# Nanobody design against a Microbacterium DUF600 family protein

The target is a DUF600 family protein from Microbacterium.

Target sequence: MSSDVTADLIRALIENMKGASDDWETLAMVIDFSGGRFSGTHGYAYAPSGVISAVASRPSAIRPAVNAYIEDHYQPGAALPVAILVQFDRTKGEFEVTFEDSDASRWKVTPANIDEIREKLRPSFA

Starting nanobody, numbered sequentially: QVQLQESGGGLVQAGGSLRLSCAASGRTSSIRVMGWFRQAPGKEREFVATIRWNDGSTYYTDSVKGRFTISRDNAKNTVYLQMNSLKPDDTAVYYCAADTIYFKDATSEGSYRYWGQGTQVTVSS

Computed backbone of the complex, before any changes:
Amino acid sequence: MSSDVTADLIRALIENMKGASDDWETLAMVIDFSGGRFSGTHGYAYAPSGVISAVASRPSAIRPAVNAYIEDHYQPGAALPVAILVQFDRTKGEFEVTFEDSDASRWKVTPANIDEIREKLRPSFA
Amino acid sequence: QVQLQESGGGLVQAGGSLRLSCAASGRTSSIRVMGWFRQAPGKEREFVATIRWNDGSTYYTDSVKGRFTISRDNAKNTVYLQMNSLKPDDTAVYYCAADTIYFKDATSEGSYRYWGQGTQVTVSS
């Protein structure tokens, strides 16, 4: 792990996560920055059984880790991303972080797209 | 919360053996990885060995391969480091480390949240 802030963020997301089945294996968590600041999370946990659970991490509990991550990746005064996607496989110990700087709808869940978006967000690691 | 306590350090002659133990207490059911680091005088703390809790897989730094063996006793929530063929360069404070999240290549200090106080190993020539 080249940066403690990334490990801390992933730990905070997982330790403060609600909604996942006990046997979840992969996680896709979107961290929302609508309105120019951290406002919450939404995502999915995926079990080997095929169960997909809607998940979120309590904002107040993860805020210090989110702030530390942002401070490490963005200079003071820089525009924040509109969202950050954190994907993690807890069996392989692998992760990927993707920044979305402009398209606030990229990972937004709607009644019309829910089946598609859950598959779009599913982590795939080699 | 997880607490770690090392034991088994001491003075040994080159070529000798020691067995270190690290007992975990507290919320031990959440542990997913444990390992050992060491810090020699004037050097940065360095990775020695790690063991993954769910499948028992192990990984070692090159300088200890074939000489050191990490193992676990899940019933006692304890990890061991068997150190054979000790060399003066193995002299260090040895630290037990643990985490509730397994990160691939758990060889950096940032991969572990919980740490013991350390136990001294001194290898005389």

All structures and outcomes here come from computed predictions, not from measurements of binding.

## Round 1: Y102L/S111R/Y112F/R113D

All four positions are in CDR3. Tyr102 rests against the target's Lys92 and Gly93, Ser111 and Tyr112 graze its Arg11, and Arg113 forms a salt bridge with its Glu15.

Per the model, these substitutions probably lower affinity, so the starting design remains the baseline. Arg111 pairs with target Asp4 and Asp113 with target Arg11, but Asp113 also sits near the target's acidic Asp8 and Glu15. Leu102 and Phe112 make only glancing contact, and the binder's hydrogen bonds to target Thr91 and Glu15 disappear. The new charge pairs apparently do not cover these losses.

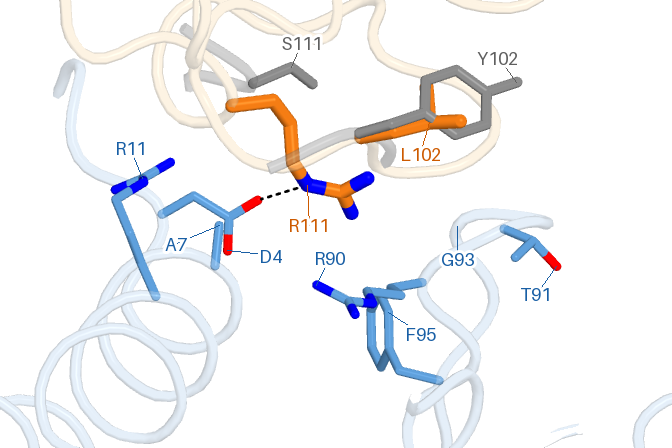
Y102L and S111R near target Asp4, Arg11 and Gly93, with old side chains in gray, new ones in orange and target residues in blue. These views use one predicted model apiece and draw its polar contacts as dashes; some don't hold up in repeat predictions, and the text doesn't count them.

## Round 2: I101R/R113S

Ile101 in CDR3 lies against the target's Arg11, Ile14 and Phe88, while Arg113 pairs with target Glu15.

With both substitutions introduced, predicted affinity falls sharply, and the baseline stands. The model cannot place the binder reliably. Arginine plausibly suits this greasy site poorly, especially beside another arginine, and serine cannot keep the salt bridge.

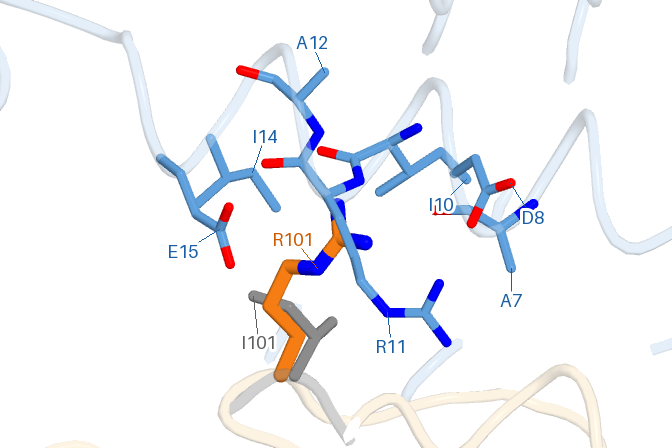
I101R, overlaid on the earlier pose, near target Ile10, Arg11 and Ile14.

## Round 3: Y102F/F103W/S111G/Y112R

Tyr102 contacts target Lys92 and Gly93, and Phe103 nestles among target Met1, Ala7, Ile10 and Phe88. Ser111 and Tyr112 only brush target Arg11.

If you make these substitutions, predicted binding drops steeply, so none is kept. No dependable complex emerges. Tryptophan may be too bulky for the hydrophobic patch, or Arg112 may repel target Arg11.

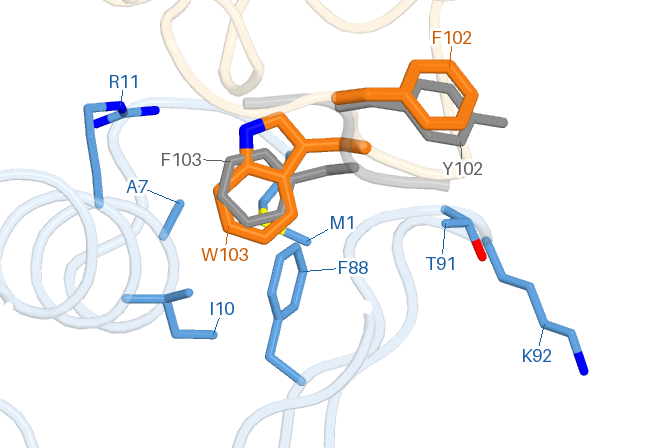
F103W and Y102F near target Ala7, Ile10, Phe88 and Lys92.

## Round 4: K104G/R113F

Lys104 in CDR3 makes a backbone-to-backbone hydrogen bond with target Gly93 and a salt bridge with target Glu94. Arg113 pairs with target Glu15.

The model suggests that this pair greatly lowers affinity, and the baseline is unchanged. The binder shifts, with Gly104 just skimming the target and Phe113 leaning on target Arg11. Binder Arg27 and Tyr114 gain hydrogen bonds to target Glu15, but both salt bridges are gone. Glycine's flexibility may also loosen the backbone pairing.

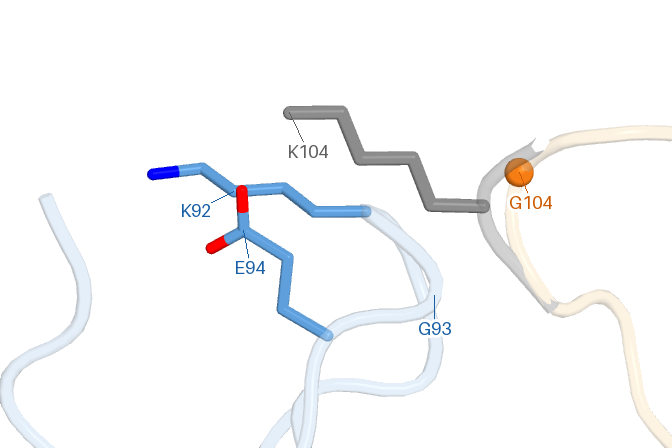
K104G beside target Lys92, Gly93 and Glu94.

## Round 5: D99Y/F103T/G110E/R113I

In CDR3, Asp99 forms a salt bridge with target Arg11, and the backbone of Gly110 hydrogen-bonds to the same residue. Phe103 covers the hydrophobic patch, and Arg113 pairs with target Glu15.

With this set introduced, computed affinity plunges, and the set is dropped. The binder's position becomes uncertain. Removing both salt-bridging side chains and a large hydrophobic ring probably leaves too little to hold it.

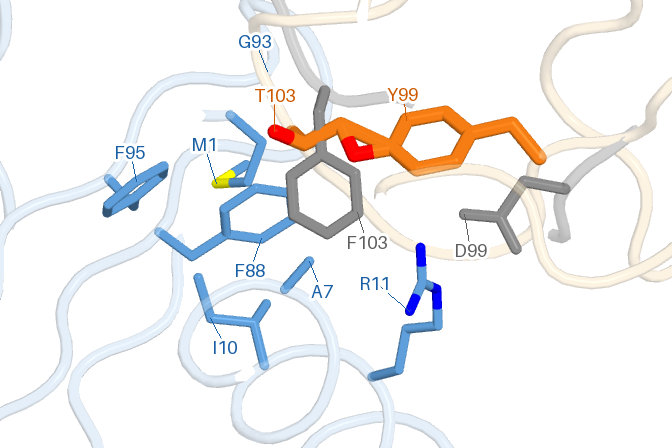
F103T and D99Y, overlaid on the earlier pose, near target Ile10, Arg11 and Phe88.

## Round 6: Y102F/A106V/G110R/S111H

Tyr102 sits against target Lys92 and Gly93, while Ala106, also in CDR3, has no consistent contact. Gly110 bonds to target Arg11 through its backbone, and Ser111 grazes the target.

Make these four substitutions and predicted binding goes up, giving a new baseline. Phe102 keeps the tyrosine's contacts, Val106 stays clear, and His111 lightly touches the target helix. Arg110 retains the backbone bond and reaches target Ser3 and Asp4. A positive side chain near this acidic stretch is a plausible source of the gain, though its share is not isolated.

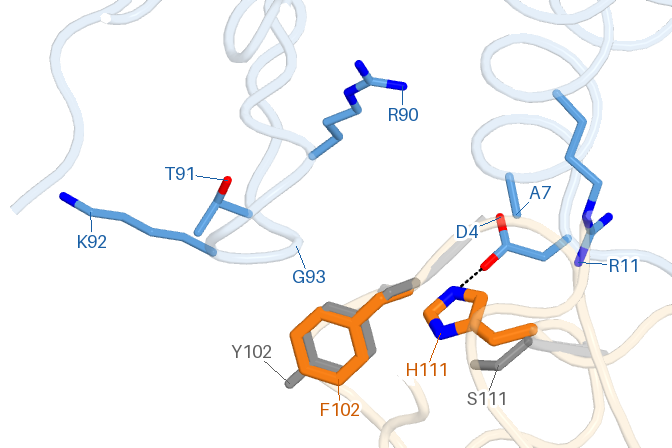
Y102F and S111H near target Asp4, Arg11, Lys92 and Gly93.

## Round 7: D99R

Binder Asp99 lies against target Arg11 and forms a salt bridge with it.

According to the model, D99R probably lowers affinity drastically, so Asp99 stays. No trustworthy binding arrangement is found. The likely cause is that an attractive charge pair becomes a repulsive one.

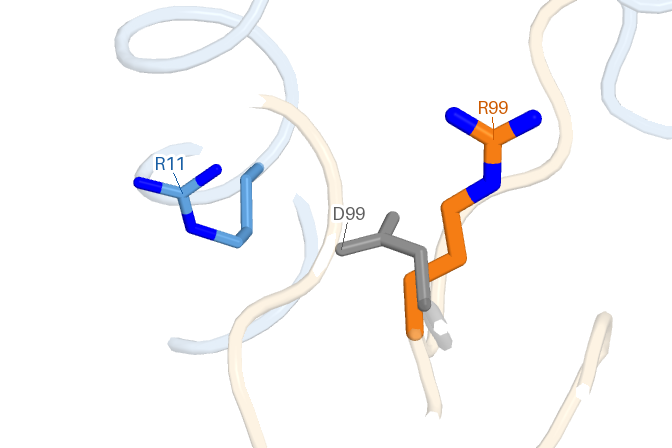
D99R beside target Arg11.

## Round 8: D105G/E109K

Neither Asp105 nor Glu109, both in CDR3, touches the target consistently.

With D105G/E109K introduced, predicted affinity rises, and both join the baseline. The new residues also stay off the target, but their neighbors adjust. Val106 meets target Phe95 and His111 settles against target Asp4. Arg110 gains a salt bridge with target Asp8 while losing its backbone bond to target Arg11. The effect seems indirect, perhaps through loop shape or less negative charge near the acidic helix.

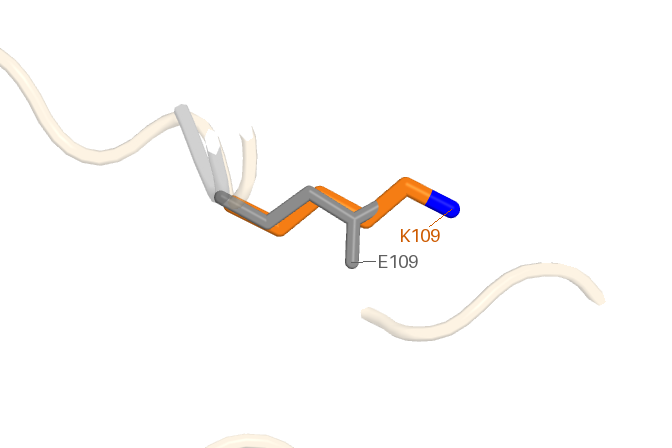
E109K, with the old binder overlaid on the new pose and no target residue close enough to draw.

## Round 9: N54S

Asn54 in CDR2 makes only passing contact with Thr91 in a target loop.

If you make N54S, modelled binding goes up, and the serine is carried forward. Ser54 hydrogen-bonds to the backbone of Thr91, and binder Arg52 moves its own bond from there to the backbone of target Lys92. The shorter side chain probably fits this loop more neatly.

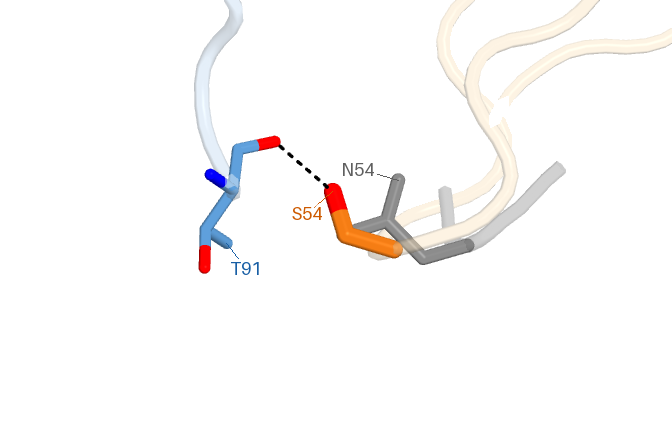
N54S beside target Thr91.

## Round 10: F102Y/F103M

Phe102 rests against target Lys92 and Gly93. Phe103 now contacts target Ala7, Ile10, Phe88 and Phe95.

Per the model, this pair probably lowers affinity by a wide margin, and the baseline holds. Both new residues touch the same partners as before, with small rearrangements nearby, so the contacts do not explain the size of the drop. Flexible methionine may fill the patch less well than a rigid ring.

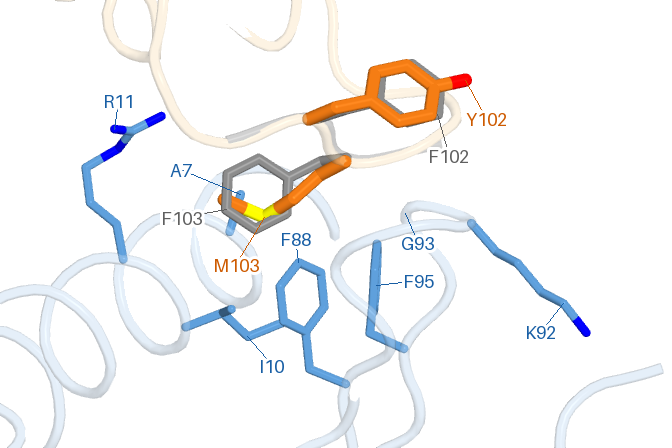
F103M and F102Y near target Ile10, Phe88, Lys92 and Phe95.

## Round 11: R32A/R52T

Arg32 in CDR1 sits near the target's like-charged Arg90. Arg52 in CDR2 lies against target Lys92 and bonds to its backbone.

With these two introduced, computed affinity rises, making this the baseline. Neither Ala32 nor Thr52 has a lasting target contact. Removing positive charge near the target's Arg90 and Lys92 may be worth more than the lost hydrogen bond.

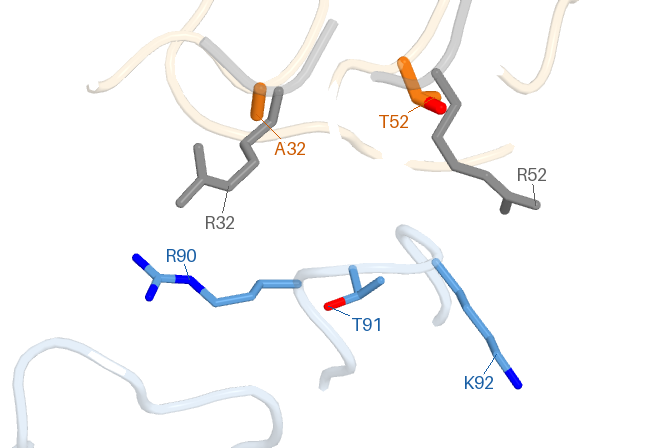
R52T and R32A near target Arg90, Thr91 and Lys92.

## Round 12: F102Y/K104G

Phe102 contacts target Lys92 and Gly93. Lys104 keeps its backbone bond to Gly93 and its salt bridge with target Glu94.

Make this pair and expected binding falls steeply, so the baseline is retained. The model settles on no reliable complex. Since the starting design accommodates Tyr102, suspicion falls more on Gly104, which also features in round 4.

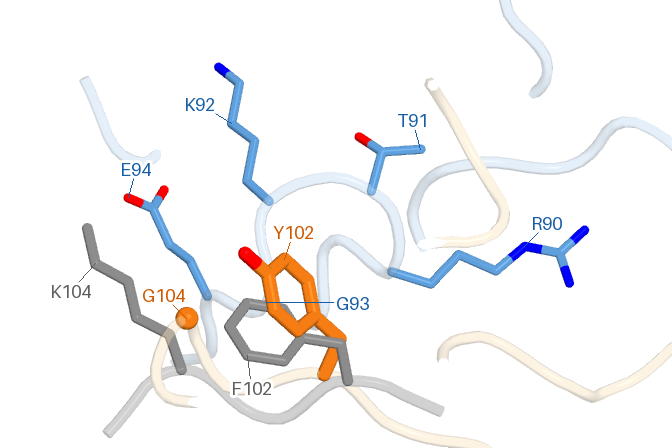
F102Y and K104G near target Lys92, Gly93 and Glu94.

## Round 13: F102I/F103I

Phe102 lies along target Lys92 and Gly93, and Phe103 spans target Ala7, Ile10, Arg11, Phe88 and Phe95.

The model indicates that these substitutions greatly lower affinity, and they are set aside. The isoleucines keep most of those partners, but position 103 loses Arg11, binder Ile101 leaves target Phe88, and binder Val106 leaves target Phe95. Smaller, branched side chains seem to loosen the whole hydrophobic cluster.

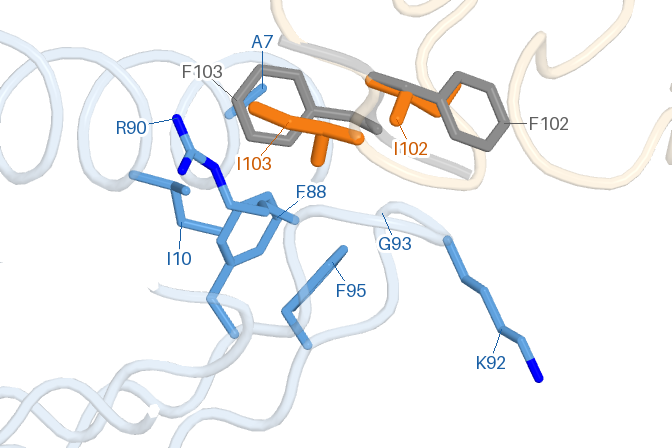
F103I and F102I near target Ile10, Phe88, Lys92 and Phe95.

## Round 14: V106A/R110H

Val106 touches target Ser3 and Phe95. Arg110 bonds to the backbone of target Asp4 and forms a salt bridge with target Asp8.

With V106A/R110H introduced, predicted affinity falls sharply, leaving the baseline in place. Ala106 no longer holds contact, His110 offers Asp8 only a hydrogen bond, and binder Ser54 loses target Thr91. Reduced hydrophobic cover and a shorter, mostly neutral side chain at 110 may both contribute.

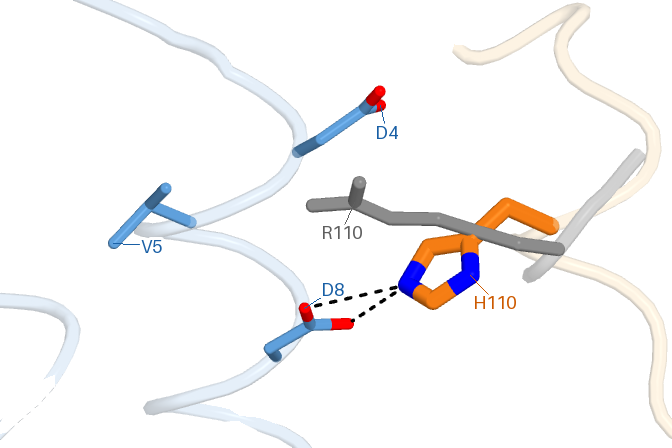
R110H near target Asp4, Val5 and Asp8.

## Round 15: T100D/I101V/F102Y/H111A

In CDR3, Thr100 brushes target Arg11, Ile101 contacts target Arg11, Ile14 and Phe88, and Phe102 meets target Lys92 and Gly93. His111 hydrogen-bonds to target Asp4 and, through its backbone, to Arg11.

If you make these substitutions, modelled binding goes far down, and they are not adopted. Asp100 finds no steady partner, Val101 keeps only Phe88, and Ala111 keeps only the backbone bond, while Tyr102's contacts are unchanged. Binder Ser108 and Arg110 form new bonds to Asp4, but these apparently cannot offset the shortened side chains.

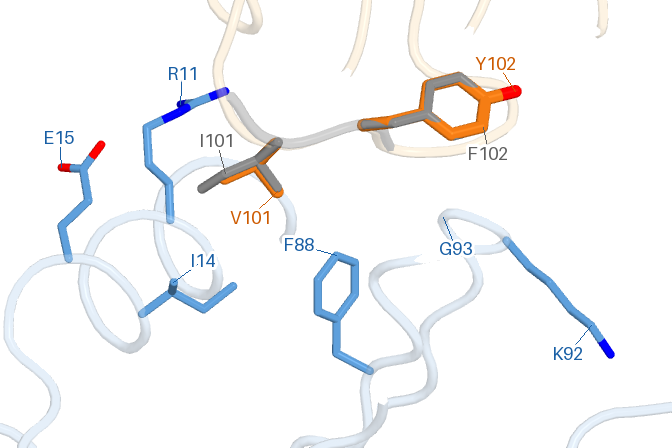
I101V and F102Y near target Arg11, Ile14, Phe88 and Lys92.

## Final design and what the target favors

The best design comes from round 11 and carries R32A/R52T/N54S/Y102F/D105G/A106V/E109K/G110R/S111H. It is predicted to bind far better than the start, with a confidently modelled interface.

Final sequence: QVQLQESGGGLVQAGGSLRLSCAASGRTSSIAVMGWFRQAPGKEREFVATITWSDGSTYYTDSVKGRFTISRDNAKNTVYLQMNSLKPDDTAVYYCAADTIFFKGVTSKRHYRYWGQGTQVTVSS

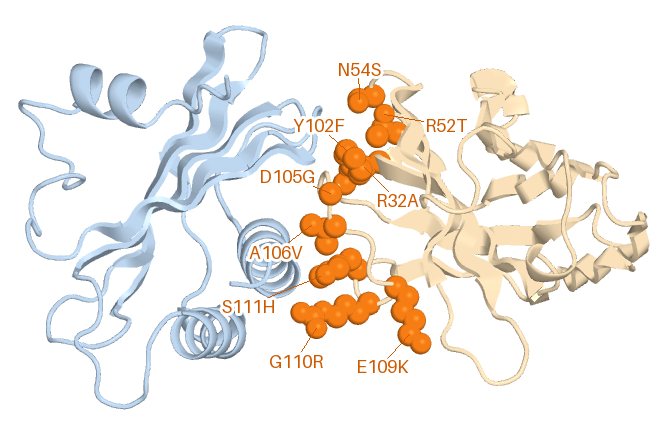
The final complex, with the target in pale blue, the binder in pale orange and side chains that differ from the start as orange spheres.

The predictions favor a hydrophobic CDR3 core, with Ile101, Phe103 and Val106 covering target Ala7, Ile10, Ile14, Phe88 and Phe95, and Phe102 alongside target Lys92 and Gly93. Around it they favor matched charges: Asp99 for target Arg11, Lys104 for Glu94, Arg110 for Asp8 and Arg113 for Glu15. Hydrogen bonds from Ser54 to target Thr91, His111 to target Asp4 and the Lys104 backbone to target Gly93 complete the interface.

Only positions 54 and 99 are tested alone, so the other preferences are inferred from combined substitutions. The predictions argue against positive charge facing the target's Arg11 from position 99 or near its Arg90 and Lys92, and against acidic residues at 105 and 109. They also disfavor glycine at 104, shorter side chains at 101, 106 or 110, and replacing Phe103.